# Fitting an antibody to the helices and loops of SinR

How does a binder grip a surface where charged side chains, exposed backbone and nonpolar patches lie side by side? Every polar group it buries gives up water and needs a new partner, while every nonpolar patch needs a cover of the right shape. We meet this problem on the HTH-type transcriptional regulator SinR from Bacteroidota, with an antibody Fv as our binder.

Target sequence: MLNFAFMDIKIKFGQKVKELRLEKGLSQEAFAHLAELDRTYISSIEKGDRNVSITVIEKIATALDIEITKLFEWKKE

Starting Fv: VH: QVQLVQSGAEVKKPGASVKVSCKAFGYTFTKYSIHWVRQAPGQGLEWVGWIPHNYGLTNYAQKFQGRVTMTRDTSISTAYMELSRLRSDDTAVYYCARDTSTPGAWDIWGQGTMVTVSS VL: DIQMTQSPSSVSASVGDRVTIACRASESIEDFFNWYQQRPGKAPQLLIYAASTLQSGVPSRFSGSGSGTDFTLTINSLQPEDFATYYCQQKYKLPLTFGGGTKLEIK

Folding the sequences together gives this model.
């Protein structure tokens, strides 16, 4: 059974958030400040430990200065 | 060819406002954010704030909150910084700088705009 | 706010010398740390980002090291164009902050 193609959606989202944050040159501290979220919450999101609300997703996209759809462009394998 | 060109030097009285422009050339303006930094004569660098050029919100250093406004006009590839209620310790060269997608890299800076506040 | 403390505040050196400039952050900033060079009357120019990565076009005689709180800029075999003021910067936490600068002068 091939399970690597069905990685958890929270993990996919978290990896994309981290990728985009680092692409923008933001520490978790600076990113959390801009998103008006706690740094530990950002850390949990990036690890894939959180099922985030639409409102949190919007805060993330705004802090990254991107269209919200960019957070869901998960093409890699 | 890639450059940021700032408006000319300004002399202001205390209590006035100043608006400095920063026009981008040679790159896609909406790809990068702009930071504003000032340098008082003979002093070091002080971050004023930044403006994203797409969806993000401005962010200012606390000491300028309520006195500074950063705006943009993407149709002419220009960023602006307006500082109000000027006082003599606002005398400085004000720089705009482009933030790359590389962590913390500000690779292109404007030439600077001297703002002198004197009675 | 994170304070960035540079030392020394000035250095006199000769062409060909090796110079080391230190910068200390008041709390850990990981590697969200940059070095800038400013020649008299000019805007700052980026030298090093992410503590140790040379910006494109910067000569290899420049190097950066450190992480966390203690960072150094080293210039091997000084050239005449290296006499300038050097600033460190943290991008770990807002507000972004700079060190006070280190002026490198001809002896």
């Amino acid at each position: 059974m091939l399970n690597f193609a069905f990685m958890d959606i929270k993990i996919k989202f978290g990896q994309k958030v981290k990728e985009l944050r680092l692409e923008k040159g933001l520490s978790q501290e600076a990113f959390a400040h801009l998103a008006e979220l706690d740094r530990t919450y950002i850390s949990s999101i990036e690890k894939g430990d959180r099922n985030v609300s639409i409102t949190v997703i919007e805060k993330i996209a705004t802090a990254l200065d991107i269209e919200i759809t960019k957070l869901f462009e998960w093409k890699k394998e | 060819q890639v450059q940021l060109v700032q408006s000319g030097a300004e002399v202001k009285k205390p209590g006035a406002s100043v608006k400095v422009s920063c026009k981008a050339f040679g790159y896609t303006f909406t790809k990068y954010s702009i930071h504003w930094v000032r340098q008082a004569p003979g002093q070091g660098l002080e971050w004023v704030g930044w403006i994203p050029h797409n969806y993000g919100l401005t962010n200012y250093a606390q000491k300028f909150q309520g006195r500074v406004t950063m705006t943009r006009d993407t149709s002419i590839s220009t960023a602006y910084m307006e500082l109000s209620r000027l006082r003599s310790d606002d005398t400085a060269v004000y720089y705009c700088a482009r933030d790359t997608s590389t962590p913390g890299a500000w690779d292109i800076w404007g030439q600077g705009t001297m703002v002198t506040v004197s009675s | 706010d994170i304070q960035m403390t540079q030392s020394p505040s000035s250095v006199s050196a000769s062409v060909g010398d090796r110079v080391t400039i230190a910068c200390r952050a008041s709390e850990s900033i990981e590697d969200f740390f940059n070095w800038y060079q400013q020649r008299p009357g000019k805007a700052p120019q980026l030298l090093i980002y992410a503590a140790s990565t040379l910006q494109s076009g910067v000569p290899s005689r420049f190097s950066g090291s450190g992480s966390g709180t203690d960072f150094t800029l080293t210039i091997n075999s000084l050239q005449p164009e290296d006499f300038a003021t050097y600033y460190c910067q943290q991008k770990y936490k807002l507000p972004l902050t700079f060190g006070g600068g280190t002026k490198l002068e001809i002896k």

All structures and outcomes here are computed rather than measured, so real binding may differ.

Each mutant is compared with the template, the best design so far. Numbering runs sequentially along each chain, without an antibody numbering scheme. Binder residues are marked heavy-chain or light-chain, and unmarked residues belong to the target.

## 1. Light-chain Leu94→Tyr

Q: Light-chain Leu94, in CDR-L3, rests against the target's His33 and Leu34. Would tyrosine here change how the Fv is predicted to bind?

A: Yes, it is predicted to bind more strongly. Tyrosine keeps those contacts and also reaches Ala30, so its broad ring probably covers this helix face more fully. The mutant becomes the template.

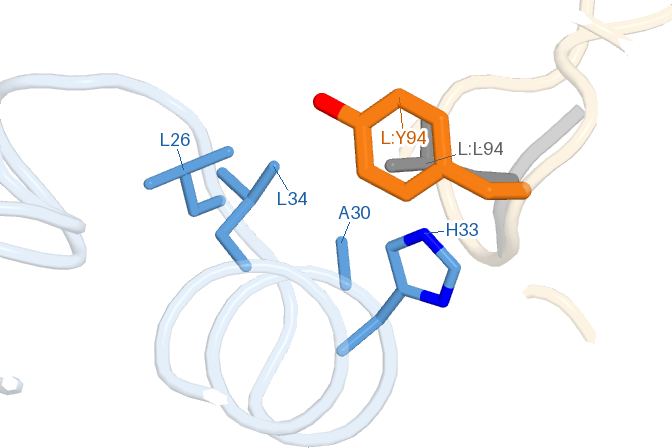
Light-chain Leu94→Tyr, with the old side chain in gray, the new one in orange, and target Leu26, Ala30, His33 and Leu34 in blue. The close-ups each come from a single predicted structure, whose polar contacts are dashed; a bond that most other predictions lack is treated as absent in the text.

## 2. Heavy-chain Pro52→Arg

Q: Heavy-chain Pro52, in CDR-H2, lies against target Asp65. Would swapping the template for the arginine mutant improve our predicted hit?

A: Yes, a large improvement. Arginine still meets Asp65 and hydrogen-bonds to the backbone of Thr62 and Ala63. These sit near a helix's C-terminal end, where free carbonyl oxygens likely welcome a positively charged donor.

The loop also adjusts: heavy-chain Asn54 settles against Asp65, heavy-chain His53 and Gly56 each lose a hydrogen bond to it, and heavy-chain Tyr55 stops packing against Glu67. We carry this edit forward.

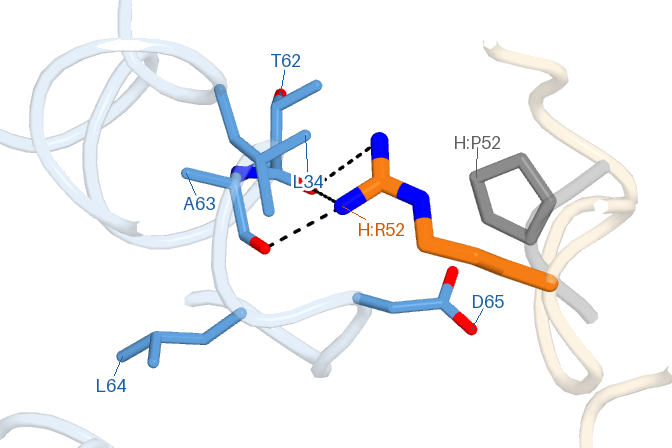
Heavy-chain Pro52→Arg beside target Leu34 and Thr62 through Asp65.

## 3. Heavy-chain Tyr55→Ile

Q: Heavy-chain Tyr55, in CDR-H2, lies along Asp65 and Ile66, hydrogen-bonds to Glu67, and bonds through its backbone to Asp65. Is isoleucine enhancing, neutral or detrimental for predicted affinity?

A: Detrimental. Isoleucine only grazes Asp65, and the hydrogen bonds disappear. Its branch at the beta carbon, next to the backbone, may disturb the loop's fit. The template stays.

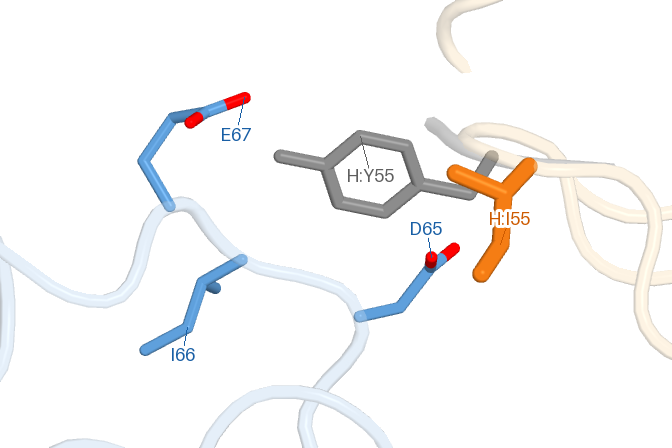
Heavy-chain Tyr55→Ile with target Asp65, Ile66 and Glu67.

## 4. Heavy-chain Arg52→Leu

Q: Heavy-chain Arg52 bonds to the backbone of Thr62 and Ala63 and leans on Asp65. Would leucine leave the modelled binding any different?

A: Yes, far weaker. Leucine just brushes Ala63. Heavy-chain Asn59 gains a hydrogen bond to His33, but heavy-chain Tyr55 loses its bond to Glu67, and heavy-chain Thr102 its bond to the Glu23 backbone. The likely main cost is that a hydrocarbon side chain cannot satisfy the helix-end carbonyls. We keep arginine.

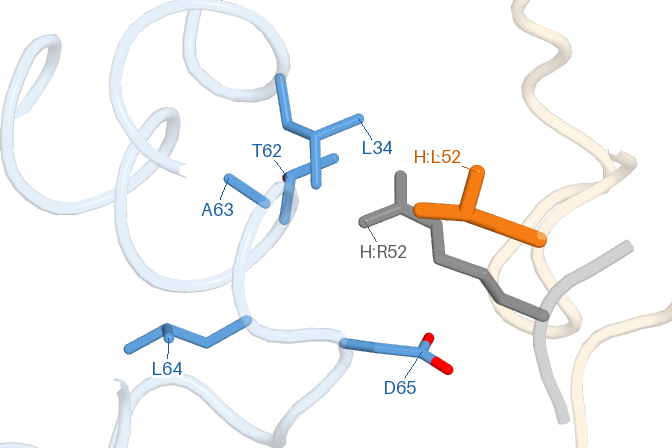
Heavy-chain Arg52→Leu beside target Leu34 and Thr62 through Asp65.

## 5. Light-chain Tyr92→Gln

Q: Light-chain Tyr92, in CDR-L3, covers Ser27 and Glu29, while its backbone bonds to Ser27 and the Ala30 backbone. Is the glutamine mutant expected to improve on the template?

A: No, it is a large setback. The backbone bonds survive and glutamine adds a hydrogen bond to Ser27, but the ring's packing is gone, as is that of heavy-chain Arg52 against Asp65. An extra polar contact apparently cannot repay the lost surface. Tyrosine stays.

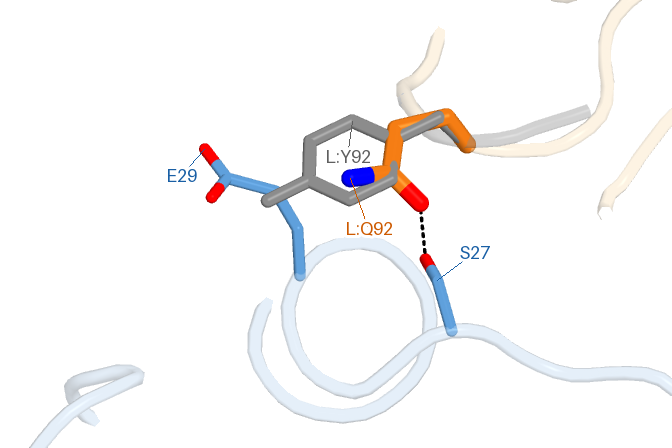
Light-chain Tyr92→Gln with target Ser27 and Glu29.

## 6. Heavy-chain Tyr55→Thr

Q: Heavy-chain Tyr55 spans the target loop from Asp65 to Glu67. How should we classify threonine's effect on computed affinity: enhancing, neutral or detrimental?

A: Detrimental. Only a faint contact with Asp65 remains, without the backbone bond. Threonine is more polar than isoleucine but shares its beta branch, which suggests a problem of shape. The template is unchanged.

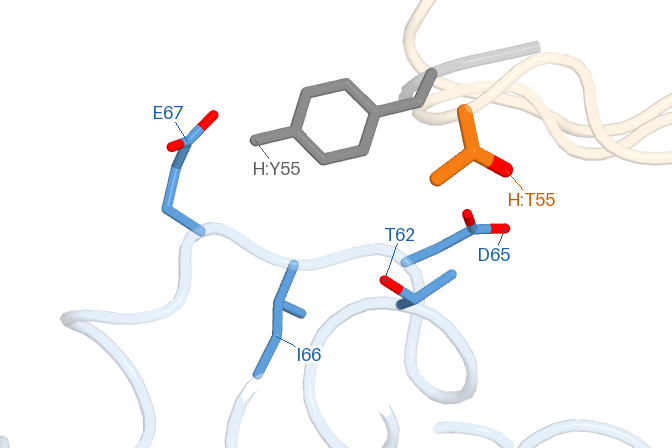
Heavy-chain Tyr55→Thr with target Thr62, Asp65, Ile66 and Glu67.

## 7. Heavy-chain Arg52→Ile

Q: Heavy-chain Arg52 caps the helix at Thr62 and Ala63 and touches Asp65. Would the Fv be expected to bind differently with isoleucine?

A: Yes, much more weakly. Isoleucine keeps the Asp65 contact but cannot cap the helix. Heavy-chain His53 gains a bond to Asp65, while heavy-chain Tyr55 meets Thr62 and trades its Glu67 bond for one to the Ile66 backbone. These adjustments seem unable to replace the cap, so arginine stays.

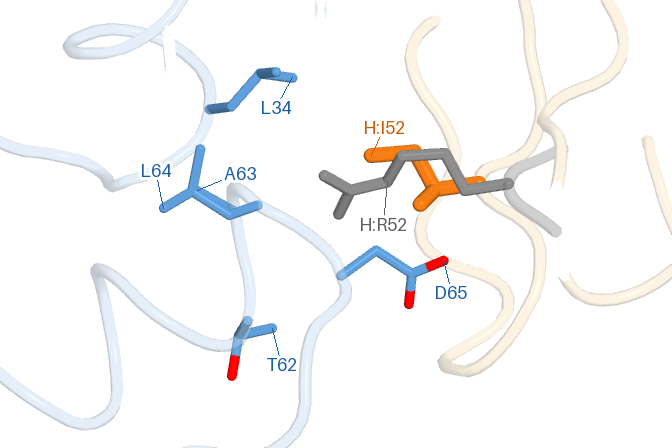
Heavy-chain Arg52→Ile beside target Leu34 and Thr62 through Asp65.

## 8. Heavy-chain Asn59→Thr

Q: Heavy-chain Asn59, in CDR-H2, only skims Leu34 in the template. Would moving to threonine improve our predicted hit?

A: Yes, an improvement. Threonine lightly touches His33 and Leu34, and heavy-chain Thr102 now packs against Glu23 instead of bonding to its backbone. These small shifts do not clearly explain the gain. This mutant is the new template.

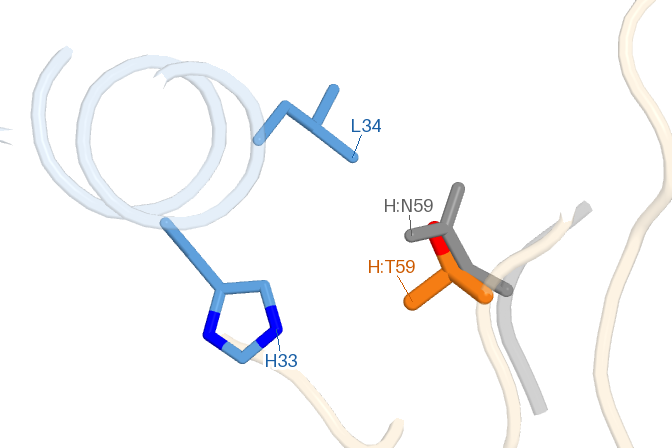
Heavy-chain Asn59→Thr with target His33 and Leu34.

## 9. Heavy-chain His53→Ile

Q: Heavy-chain His53, in CDR-H2, bonds through its backbone to Asp65. Is isoleucine enhancing, neutral or detrimental for modelled affinity?

A: Detrimental. The bond gives way to a glancing contact. Heavy-chain Arg52 also loses its bonds to Thr62 and Ala63, and heavy-chain Thr102 its packing against Glu23. Histidine may help hold the loop in a shape that aims the neighboring arginine. We keep it.

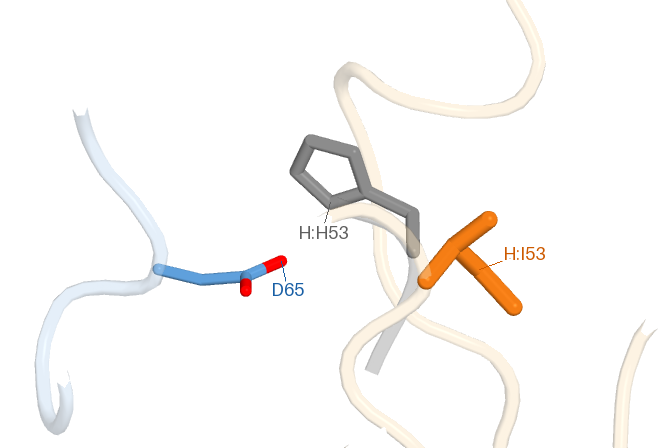
Heavy-chain His53→Ile with target Asp65.

## 10. Heavy-chain Leu57→Lys

Q: Heavy-chain Leu57, in CDR-H2, sits against Thr62. Would lysine make the predicted binding any different?

A: No, essentially no different. Lysine preserves that contact and adds a salt bridge to Glu36. The cost of desolvating the charges and restraining a flexible side chain may cancel the attraction. The template stays.

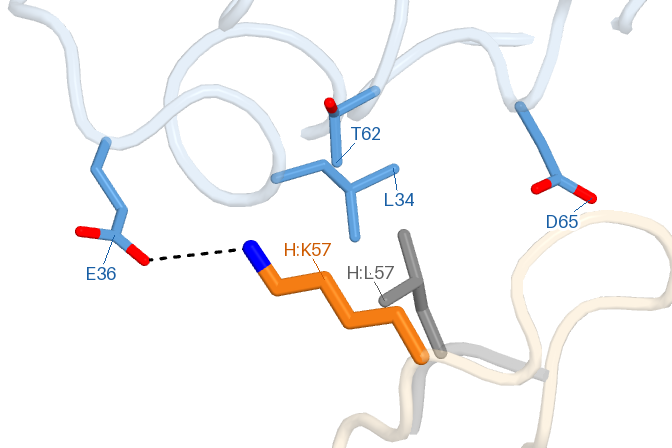
Heavy-chain Leu57→Lys with target Leu34, Glu36, Thr62 and Asp65.

## 11. Heavy-chain Ser101→Thr

Q: Heavy-chain Ser101, in CDR-H3, has only fringe contact with Glu23 and Lys24. Would the threonine mutant give us a better predicted hit?

A: No, it is a lateral change. Threonine touches the same residues just as lightly, so its extra methyl group probably finds little to cover. Serine remains.

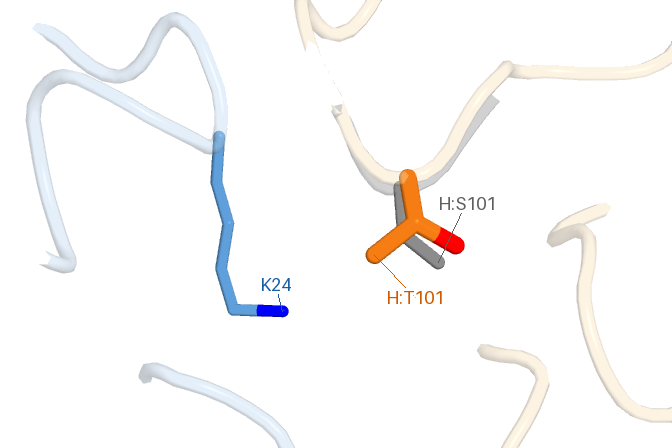
Heavy-chain Ser101→Thr with target Lys24.

## 12. Heavy-chain Trp50→Ile

Q: Heavy-chain Trp50, at the start of CDR-H2, scarcely reaches Leu34 in the template. Is isoleucine enhancing, neutral or detrimental for expected affinity?

A: Strongly detrimental. Isoleucine makes no steady target contact, though heavy-chain His53 gains a hydrogen bond to Lys24. Direct contacts do not explain so large a loss. The bulky indole may brace the surrounding binding loops, and we retain it.

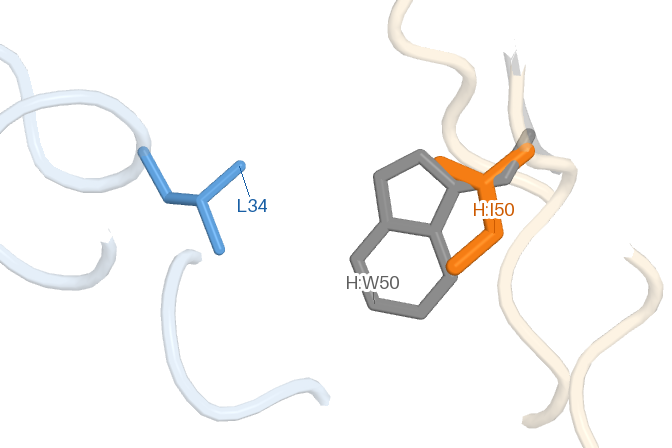
Heavy-chain Trp50→Ile with target Leu34.

## 13. Light-chain Tyr94→Arg

Q: Light-chain Tyr94 covers Ala30, His33 and Leu34. Would arginine alter how the Fv is predicted to bind?

A: Yes, predicted binding is far weaker. The mutant cannot be placed reliably on the target, so its contacts are unknown. Plausibly, a charged group is a poor cover for this largely nonpolar patch. The template stands.

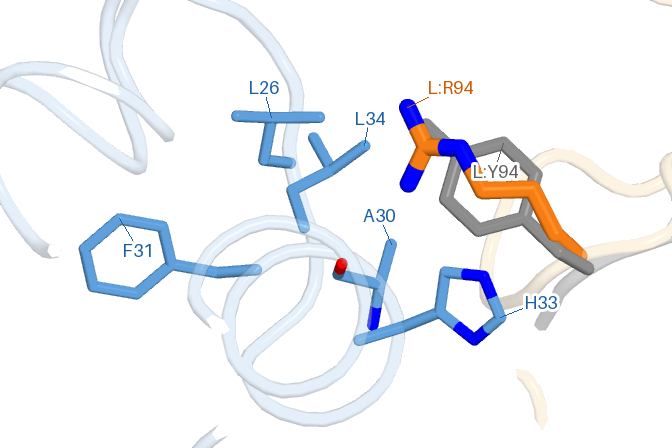
Light-chain Tyr94→Arg, laid onto the template's pose, with target Leu26, Ala30, Phe31, His33 and Leu34.

## 14. Light-chain Tyr94→Asn

Q: Consider the same light-chain Tyr94, lying over Ala30, His33 and Leu34. Would asparagine improve our modelled hit?

A: No, it is a large setback. Asparagine hardly reaches His33 and Leu34, although heavy-chain Thr102 regains its bond to the Glu23 backbone. The new side chain is probably too short and polar for the patch. Tyrosine stays.

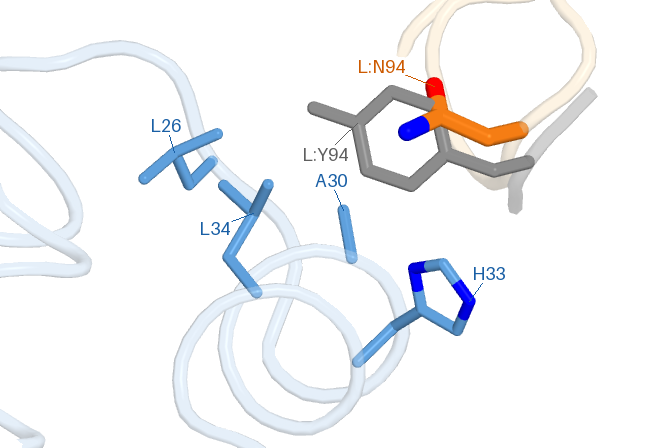
Light-chain Tyr94→Asn with target Leu26, Ala30, His33 and Leu34.

## 15. Light-chain Tyr92→Arg

Q: Light-chain Tyr92 rests on Ser27 and Glu29, with backbone bonds to Ser27 and Ala30. Is arginine enhancing, neutral or detrimental for predicted affinity?

A: Strongly detrimental. No trustworthy arrangement of the complex emerges, leaving no contacts to interpret. Together with the glutamine mutant, this suggests that the ring matters more than a possible charge pairing with Glu29. We keep the template.

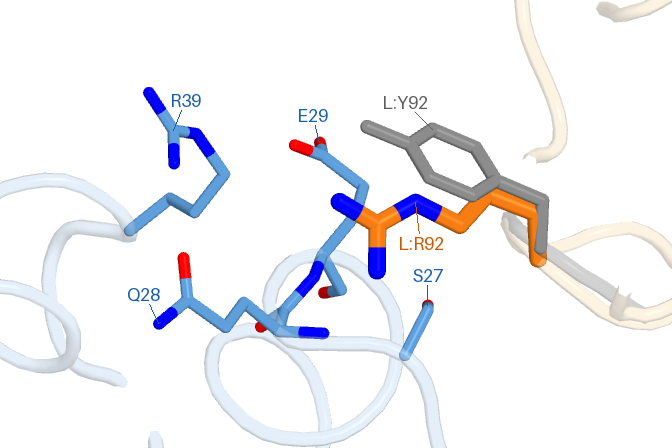
Light-chain Tyr92→Arg, laid onto the template's pose, with target Ser27, Gln28, Glu29 and Arg39.

## 16. Heavy-chain Asn54→Arg

Q: Heavy-chain Asn54, in CDR-H2, nestles against Asp65 and bonds to it through both backbone and side chain. Would arginine change the computed binding?

A: No, essentially not. Arginine keeps the backbone bond, stretches along Asp65, Ile66 and Glu67, and forms a salt bridge with Glu67. However, asparagine's side-chain bond is gone, and heavy-chain Arg52 loses its bond to Thr62. Gains and losses seem to balance, and asparagine stays.

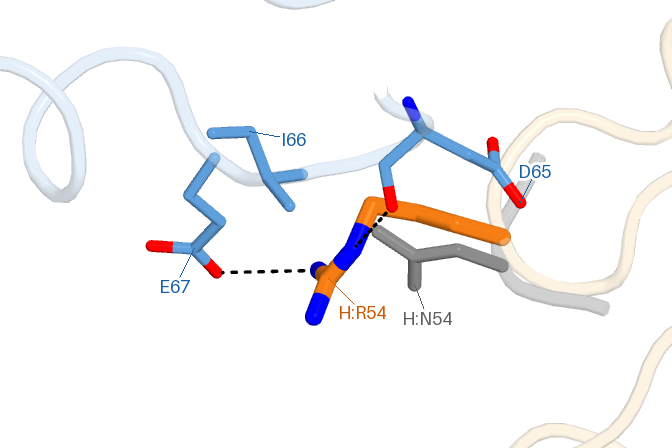
Heavy-chain Asn54→Arg with target Asp65, Ile66 and Glu67.

## 17. Heavy-chain Arg52→Ile

Q: With heavy-chain Thr59 now present, heavy-chain Arg52 still bonds to Thr62 and Ala63 and touches Asp65. Would isoleucine improve our predicted hit in this setting?

A: No, it is again a large setback. Isoleucine meets Leu34 and Asp65, and heavy-chain Tyr55 reaches Thr62, but the helix cap is lost, along with the backbone bond from heavy-chain His53 to Asp65. Added packing again seems no substitute for the cap. Arginine stays.

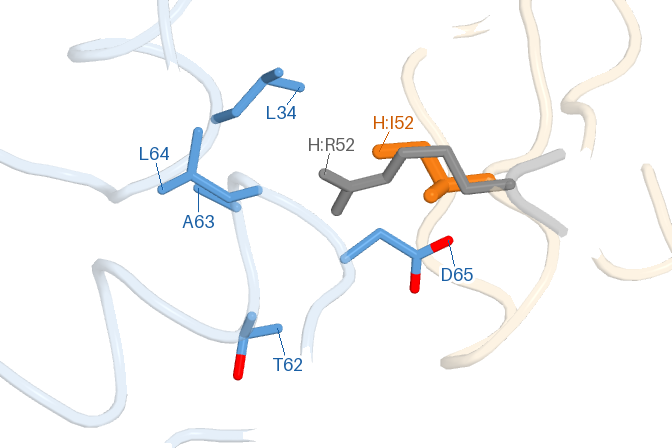
Heavy-chain Arg52→Ile with target Leu34, Thr62, Ala63, Leu64 and Asp65.

## 18. Heavy-chain Tyr55→Arg

Q: In the current template, heavy-chain Tyr55 lies against Asp65 and bonds to it through its backbone. Is arginine enhancing, neutral or detrimental for modelled affinity?

A: Neutral. Arginine gives up the packing, keeps the backbone bond and adds a hydrogen bond to Thr62. Like tyrosine, and unlike isoleucine or threonine, it has no beta branch, which may let the loop stay on Asp65. The template is retained.

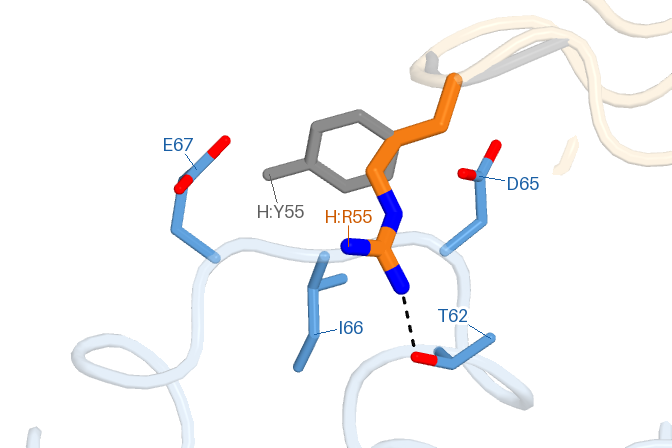
Heavy-chain Tyr55→Arg with target Thr62, Asp65, Ile66 and Glu67.

## What SinR wants from a binder

The best design is mutant 8, which carries light-chain Leu94→Tyr + heavy-chain Pro52→Arg + heavy-chain Asn59→Thr. It is predicted to bind far better than the starting Fv, with a confidently modelled interface.

Final Fv: VH: QVQLVQSGAEVKKPGASVKVSCKAFGYTFTKYSIHWVRQAPGQGLEWVGWIRHNYGLTTYAQKFQGRVTMTRDTSISTAYMELSRLRSDDTAVYYCARDTSTPGAWDIWGQGTMVTVSS VL: DIQMTQSPSSVSASVGDRVTIACRASESIEDFFNWYQQRPGKAPQLLIYAASTLQSGVPSRFSGSGSGTDFTLTINSLQPEDFATYYCQQKYKYPLTFGGGTKLEIK

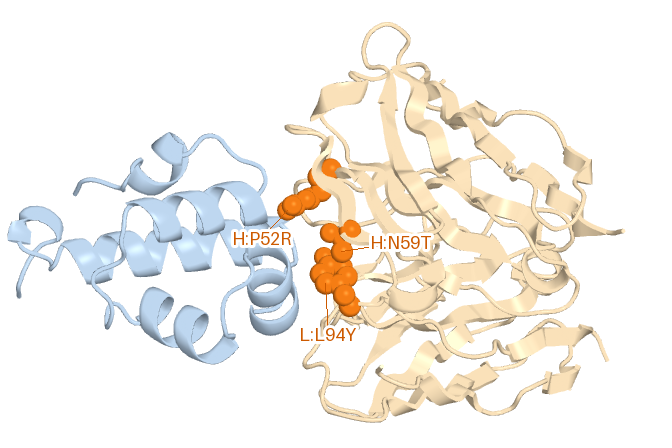
The whole final complex, with the target in pale blue, the binder in pale orange, and side chains that differ from the start as orange spheres.

On the heavy-chain side, the predictions favor a long, positive hydrogen-bond donor, heavy-chain Arg52, at the helix end formed by Thr62 and Ala63. They also favor a loop whose backbone, at heavy-chain positions 53 to 55, holds Asp65. Heavy-chain Trp50 and Thr59 are preferred too, though their light contacts do not show why.

On the light-chain side, they favor aromatic cover: light-chain Tyr92 over Ser27 and Glu29, and light-chain Tyr94 over Ala30, His33 and Leu34.

Extra salt bridges to Glu36 or Glu67 bring no predicted gain. The predictions argue against aliphatic residues at heavy-chain position 52, beta-branched ones at heavy-chain positions 53 and 55, shrinking heavy-chain Trp50, and trading either of those light-chain tyrosines for an amide or arginine.